# Redesigning a Two-Helix Minibinder for a UPF0158 Protein

The surface this binder covers combines a hydrophobic patch, rich in aromatic rings, with acidic side chains and a loop leading into a helix. It belongs to a UPF0158 family protein from unclassified Psychrosphaera.

Target sequence: MIIDLDEIINAVEFVSASHVFDNEAYINRKSGDIIYIGDLIDEPAPSDLNEAGKYLQIPTKRALDLGKRLALDFTALNMPDKSGYILSVFSRSGAYERFKTLLDNRGQTENWYAYENNKIKVAVIDWCKANSINYT

Starting binder, 64 residues: SEGKKKRKEKLMEVFKKMKAILEELLKEAKAEGESEENKEEKDKLLDDIDFDGRAIDRISLILA

In silico complex, binder last:
Amino acid sequence: MIIDLDEIINAVEFVSASHVFDNEAYINRKSGDIIYIGDLIDEPAPSDLNEAGKYLQIPTKRALDLGKRLALDFTALNMPDKSGYILSVFSRSGAYERFKTLLDNRGQTENWYAYENNKIKVAVIDWCKANSINYT
Amino acid sequence: SEGKKKRKEKLMEVFKKMKAILEELLKEAKAEGESEENKEEKDKLLDDIDFDGRAIDRISLILA
Repeated sequence: MIIDLDEIINAVEFVSASHVFDNEAYINRKSGDIIYIGDLIDEPAPSDLNEAGKYLQIPTKRALDLGKRLALDFTALNMPDKSGYILSVFSRSGAYERFKTLLDNRGQTENWYAYENNKIKVAVIDWCKANSINYT
Repeated sequence: SEGKKKRKEKLMEVFKKMKAILEELLKEAKAEGESEENKEEKDKLLDDIDFDGRAIDRISLILA
């Protein structure tokens, strides 16, 4: 079976949004369907979720190393004069809002969104290949 | 297809609900981050919510 890559990317966003949701998602290896589990999902978890080999759990962004490292790498590539500043940004609360302010001041906001989107896509593709998931 | 469109619409409604909850959590965390004693505890929450603020951005792009 072949799975829409955008569906897998959306599933990664779902499981990664916040620990407060306790969100999980799984690929049914037989059907190719994505099963969503969480407080905001009406459907109950499948009773066979623990059956070996049947489901593949969708990884978080943290498991794919798509956290603050992306912002650090983006800054080194696109705003190298801010590499020291960006370290201080992530040393205290409010980091992402300060990062967005930096992006706006440097006209880099759309470049960041494209960079982030591309890195997520590449990481998901690599994950699919490592787990024998065919995608389109 | 009709089935795929229905599943996508349902997920988009879930994303809308998630975004609203994250925005409220971020607002509450910012409002409570004033005292020094609460500041360290709020810094841990805001680290999670800073990641959640990034999620708000990503969800907004998905919903657009």

Every structure here is modelled, and every effect on binding comes from a computed interface score rather than an experiment. Each mutant is made from the running best, initially the starting binder, and replaces it only by scoring above it.

## 1. K10F/I21Y

In the binder's first helix, Lys10 forms a salt bridge with target Glu43, and Ile21 rests against target Phe21 and Leu40. The mutant scores level with the start. Phe10 meets target Ile41, and Tyr21 meets target Val20 and Phe21, so new packing may offset the lost bridge.

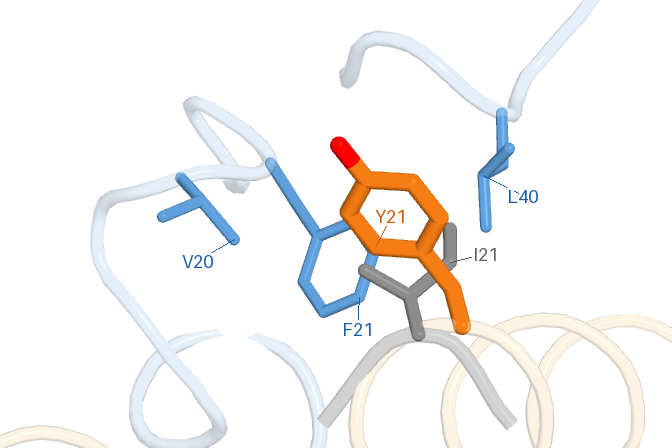
I21Y beside target Val20, Phe21 and Leu40, with the old side chain gray, the new one orange and target residues blue. Each close-up shows one of several predicted models, with close polar atoms joined by dashes; the text follows the consensus of the predictions, so the two can differ.

## 2. F15V

Binder Phe15, in the first helix, lies against target Asn10, Glu13 and Phe14. The score hardly moves. Val15 has no steady contact, but the binder shifts and its Arg7 pairs with target Glu7, perhaps compensating.

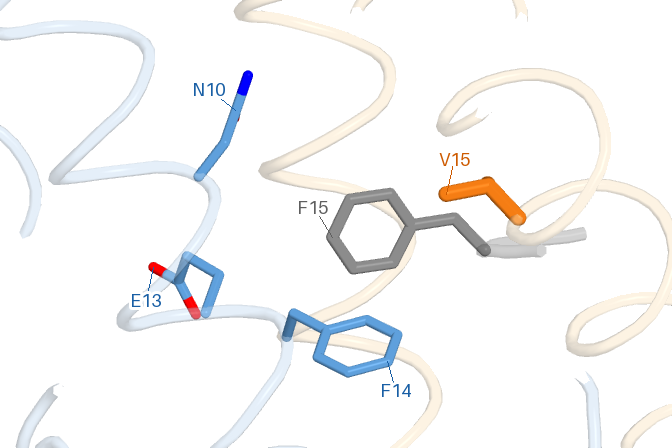
F15V with target Asn10, Glu13 and Phe14.

## 3. L46K

Leu46, in the binder's second helix, touches target Ser93. The change brings a predicted gain and is kept. Lys46 still touches Ser93, while binder Asp47 gains a hydrogen bond to that serine and binder Met18 reaches target Leu40. Since the lysine sits near a like charge, target Arg98, the benefit may be indirect.

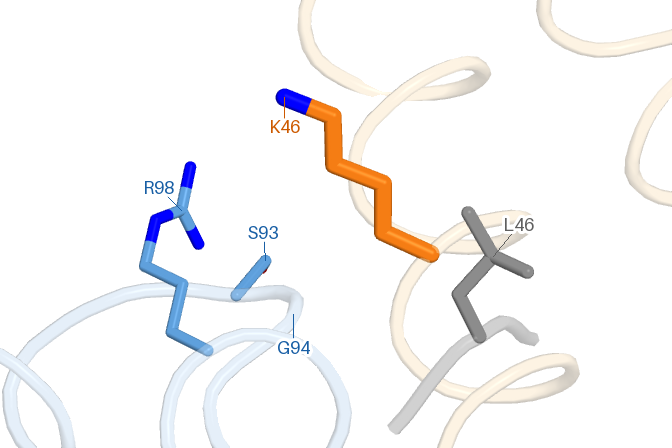
L46K with target Ser93, Gly94 and Arg98.

## 4. D47E/A55V

On the second helix, Asp47 hydrogen-bonds to target Ser93 and Ala55 touches target Ala17. The mutant is superior by the score and becomes the running best. Glu47 only grazes Ser93, which now bonds to binder Asp43, and Val55 offers Ala17 a larger nonpolar surface. Either change could be responsible.

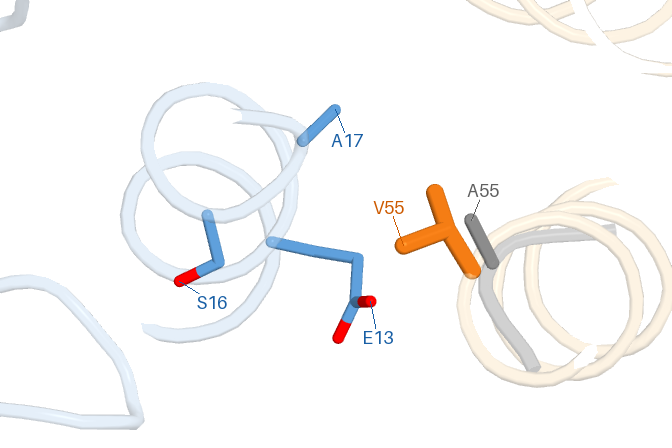
A55V with target Glu13, Ser16 and Ala17.

## 5. K10R

Binder Lys10 pairs with target Glu43. Arginine scores about the same. It preserves the salt bridge, as expected of another long, positive side chain.

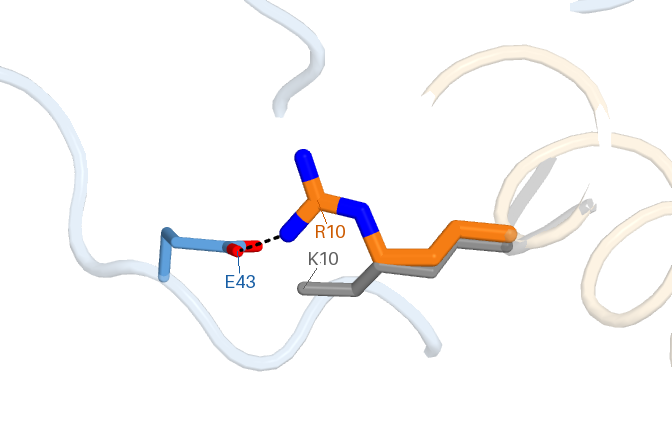
K10R with target Glu43.

## 6. D43S

Asp43, on the binder's second helix, hydrogen-bonds to target Ser93. This mutant scores below the running best. Ser43 scarcely reaches that partner, suggesting that the shorter, neutral side chain cannot maintain the bond.

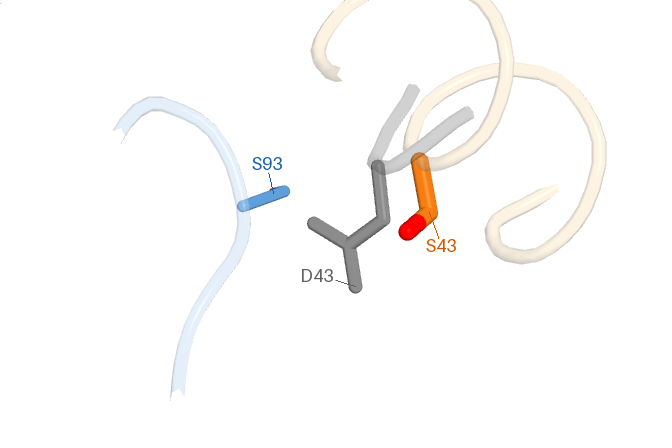
D43S with target Ser93.

## 7. M18Q

Met18, in the first helix, sits against target Phe14 and Phe21. Glutamine scores above it and is carried forward. Gln18 lies against target Phe21 and Leu40 and hydrogen-bonds to target Asn23, so its amide appears to suit a polar site beside the hydrophobic patch. The binder also shifts, pairing its Arg7 and Lys8 with target Glu7 and Asp6, which may contribute.

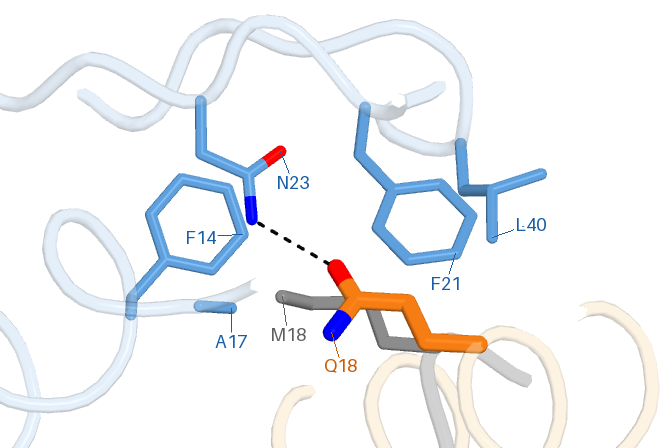
M18Q with target Phe14, Ala17, Phe21, Asn23 and Leu40.

## 8. K46R

In the shifted complex, binder Lys46 touches target Tyr96 and forms a salt bridge with target Glu97. Neither gain nor loss is predicted. Arg46 retains both contacts, and its larger charged group apparently adds little.

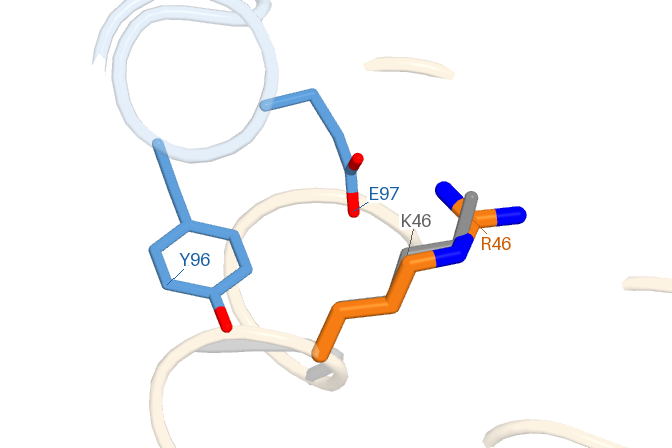
K46R with target Tyr96 and Glu97.

## 9. Q18R

Binder Gln18 contacts target Phe21 and Leu40 and bonds to target Asn23. The predicted loss is large. Arg18 keeps the packing and reaches target Ala17, but bonds to the backbone of target Phe14 instead of Asn23. Placing a bulky charge among nonpolar groups probably costs more than that bond repays.

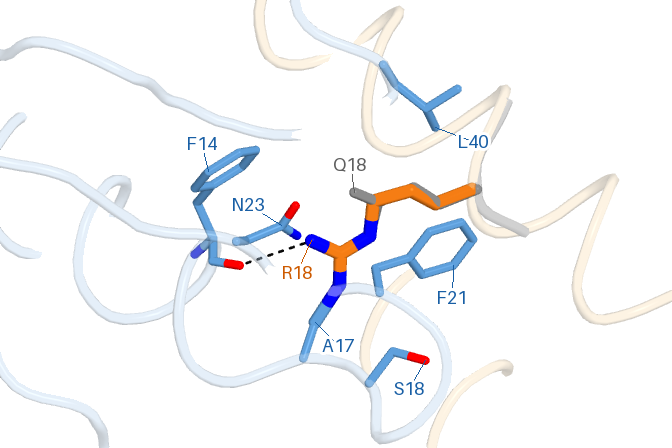
Q18R with target Phe14, Ala17, Ser18, Phe21, Asn23 and Leu40.

## 10. E47R

Binder Glu47 leans on target Tyr96. Reversing its charge leaves the score essentially unchanged. Arg47 leans on the same ring, which suggests a contact that depends little on charge.

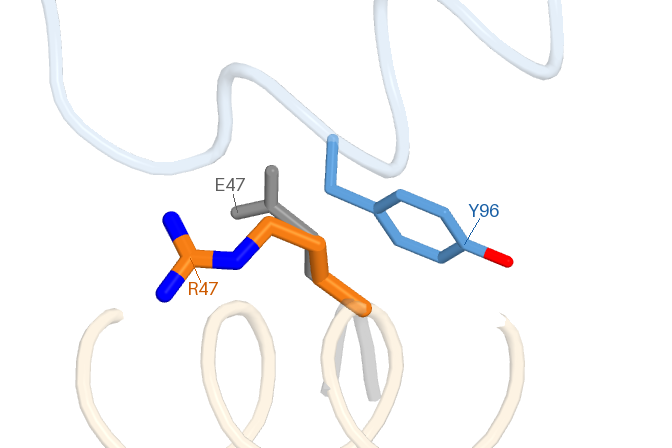
E47R with target Tyr96.

## 11. K17Q

Lys17, on the first helix, only brushes target Leu40. The mutant roughly ties with the running best. Gln17 is equally peripheral, probably leaving it little influence.

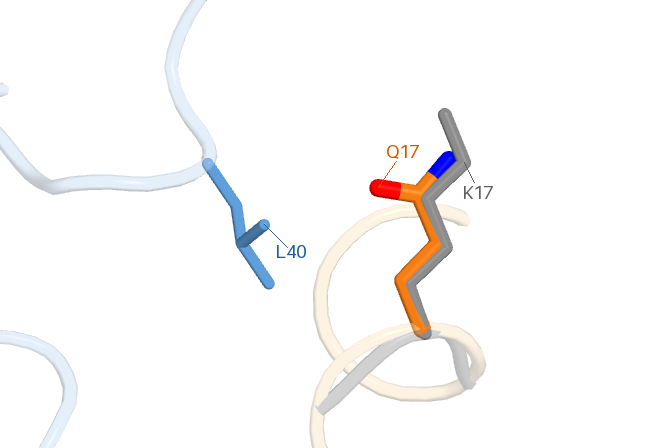
K17Q with target Leu40.

## 12. V14M/L22D

In the first helix, Val14 touches target Ile41, while Leu22 touches target Ser18 and Phe21. The mutant is far inferior by the score. Met14 contacts target Phe14 and Leu40, Asp22 makes only glancing contact, and binder Lys46 loses its salt bridge. Replacing leucine with a carboxylate beside an aromatic ring is a plausible cause, but the methionine cannot be ruled out.

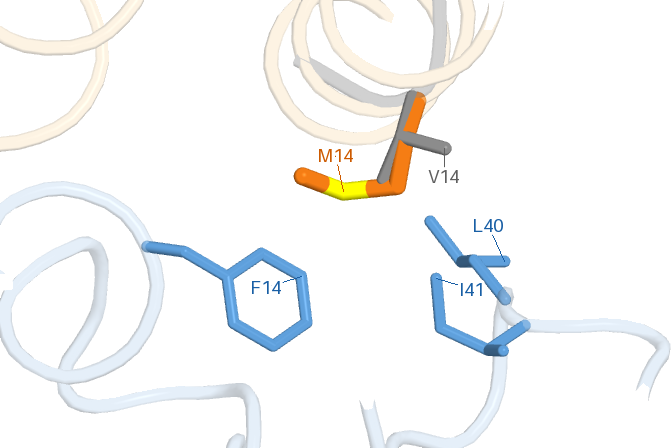
V14M with target Phe14, Leu40 and Ile41.

## 13. K46L/D57E

Binder Lys46 contacts target Tyr96 and Glu97, whereas Asp57, farther along the second helix, has no steady partner. The pair scores on a par with the running best. Leu46 keeps the packing without the salt bridge, and Glu57 remains unengaged. Lysine's earlier advantage may have depended on the binder's earlier placement.

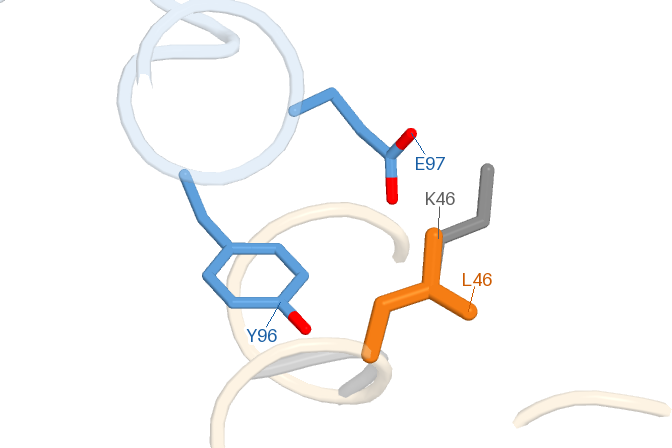
K46L with target Tyr96 and Glu97.

## 14. K4R

Near the binder's amino terminus, Lys4 forms a salt bridge with target Asp4. The score holds steady. Arg4 merely skims target Asp4 and Glu7, but binder Lys8 takes up a bridge to Asp4, possibly making up the difference.

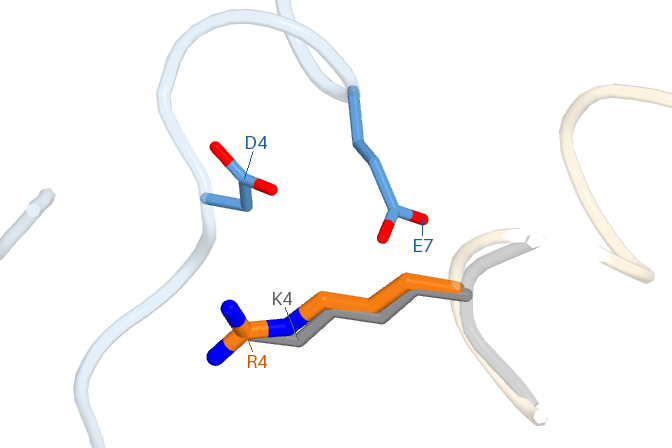
K4R with target Asp4 and Glu7.

## 15. Q18M/D48M

Binder Gln18 hydrogen-bonds to target Asn23, and Asp48, on the second helix, to target Ser18. The result is a predicted loss. Both bonds disappear as Met18 returns to target Phe14 and Phe21, Met48 finds no steady partner, and the binder shifts. This agrees with mutant 7 in favoring glutamine, though the effect of D48M alone is unknown.

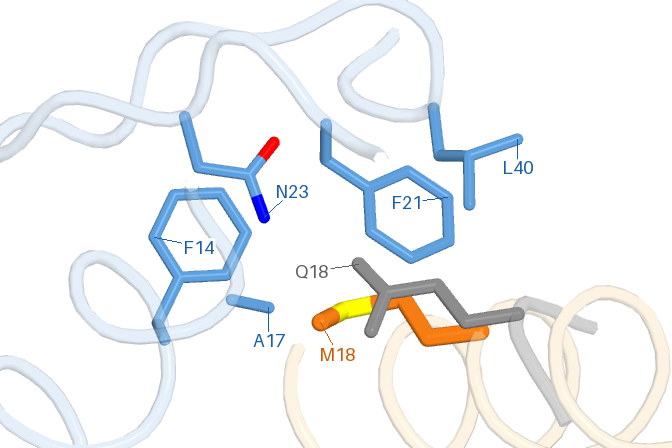
Q18M with target Phe14, Ala17, Phe21, Asn23 and Leu40.

## 16. F51E

Phe51, on the second helix, covers target Glu13, Ser16 and Ala17. The mutant is comparable by the score. Glu51 pairs with target Lys61 but approaches target Glu13 and Glu116, while binder Asp50 gains bonds to target Tyr96 and Lys100. These attractions may balance the repulsion and lost packing.

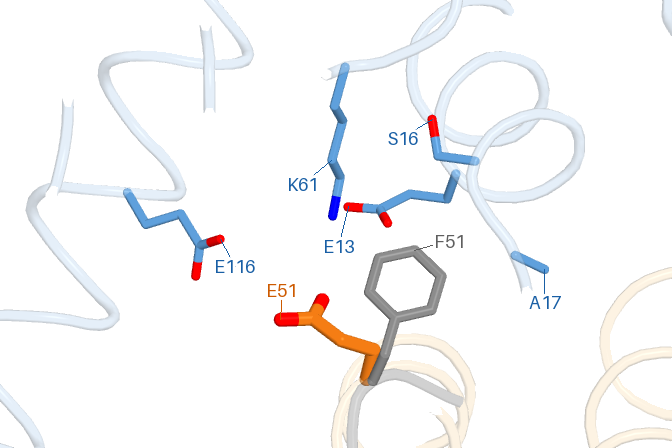
F51E with target Glu13, Ser16, Ala17, Lys61 and Glu116.

## What the target asks of a binder

The overall best is mutant 7, which carries M18Q/L46K/D47E/A55V and scores far above the start, with a confidently predicted interface.

Final sequence: SEGKKKRKEKLMEVFKKQKAILEELLKEAKAEGESEENKEEKDKLKEDIDFDGRVIDRISLILA

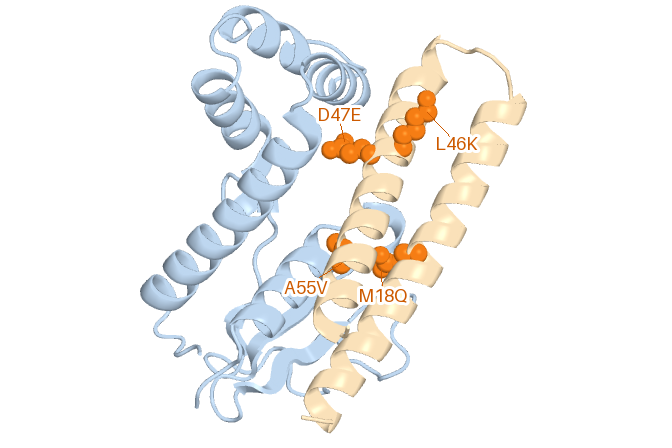
The final complex, with the target pale blue, the binder pale orange and side chains that differ from the start as orange spheres.

The predictions favor a first helix that lays nonpolar side chains, binder Leu11, Val14, Ile21 and Leu22, over target Phe14, Phe21, Tyr36, Leu40 and Ile41. At binder position 18, a neutral amide reaching target Asn23 does best among the residues tried. Positive residues near the binder's amino terminus complement the target's acids, with lysine and arginine scoring alike at positions 4 and 10.

On the second helix, the predictions favor aspartate over serine at position 43, and in the final model this Asp43 bonds to the backbone of target Ala95, Tyr96 and Glu97. Binder Glu47 and Val55 are supported only as a pair. In the final placement, positions 46 and 47 appear to accept varied side chains that still reach target Tyr96, and position 51 need not be aromatic.

The changes to avoid are arginine at binder position 18, shortening Asp43, giving up the hydrogen bonds at 18 and 48 together, and V14M/L22D. Both large predicted losses introduce a charge beside target Phe21, which suggests keeping that part of the interface uncharged.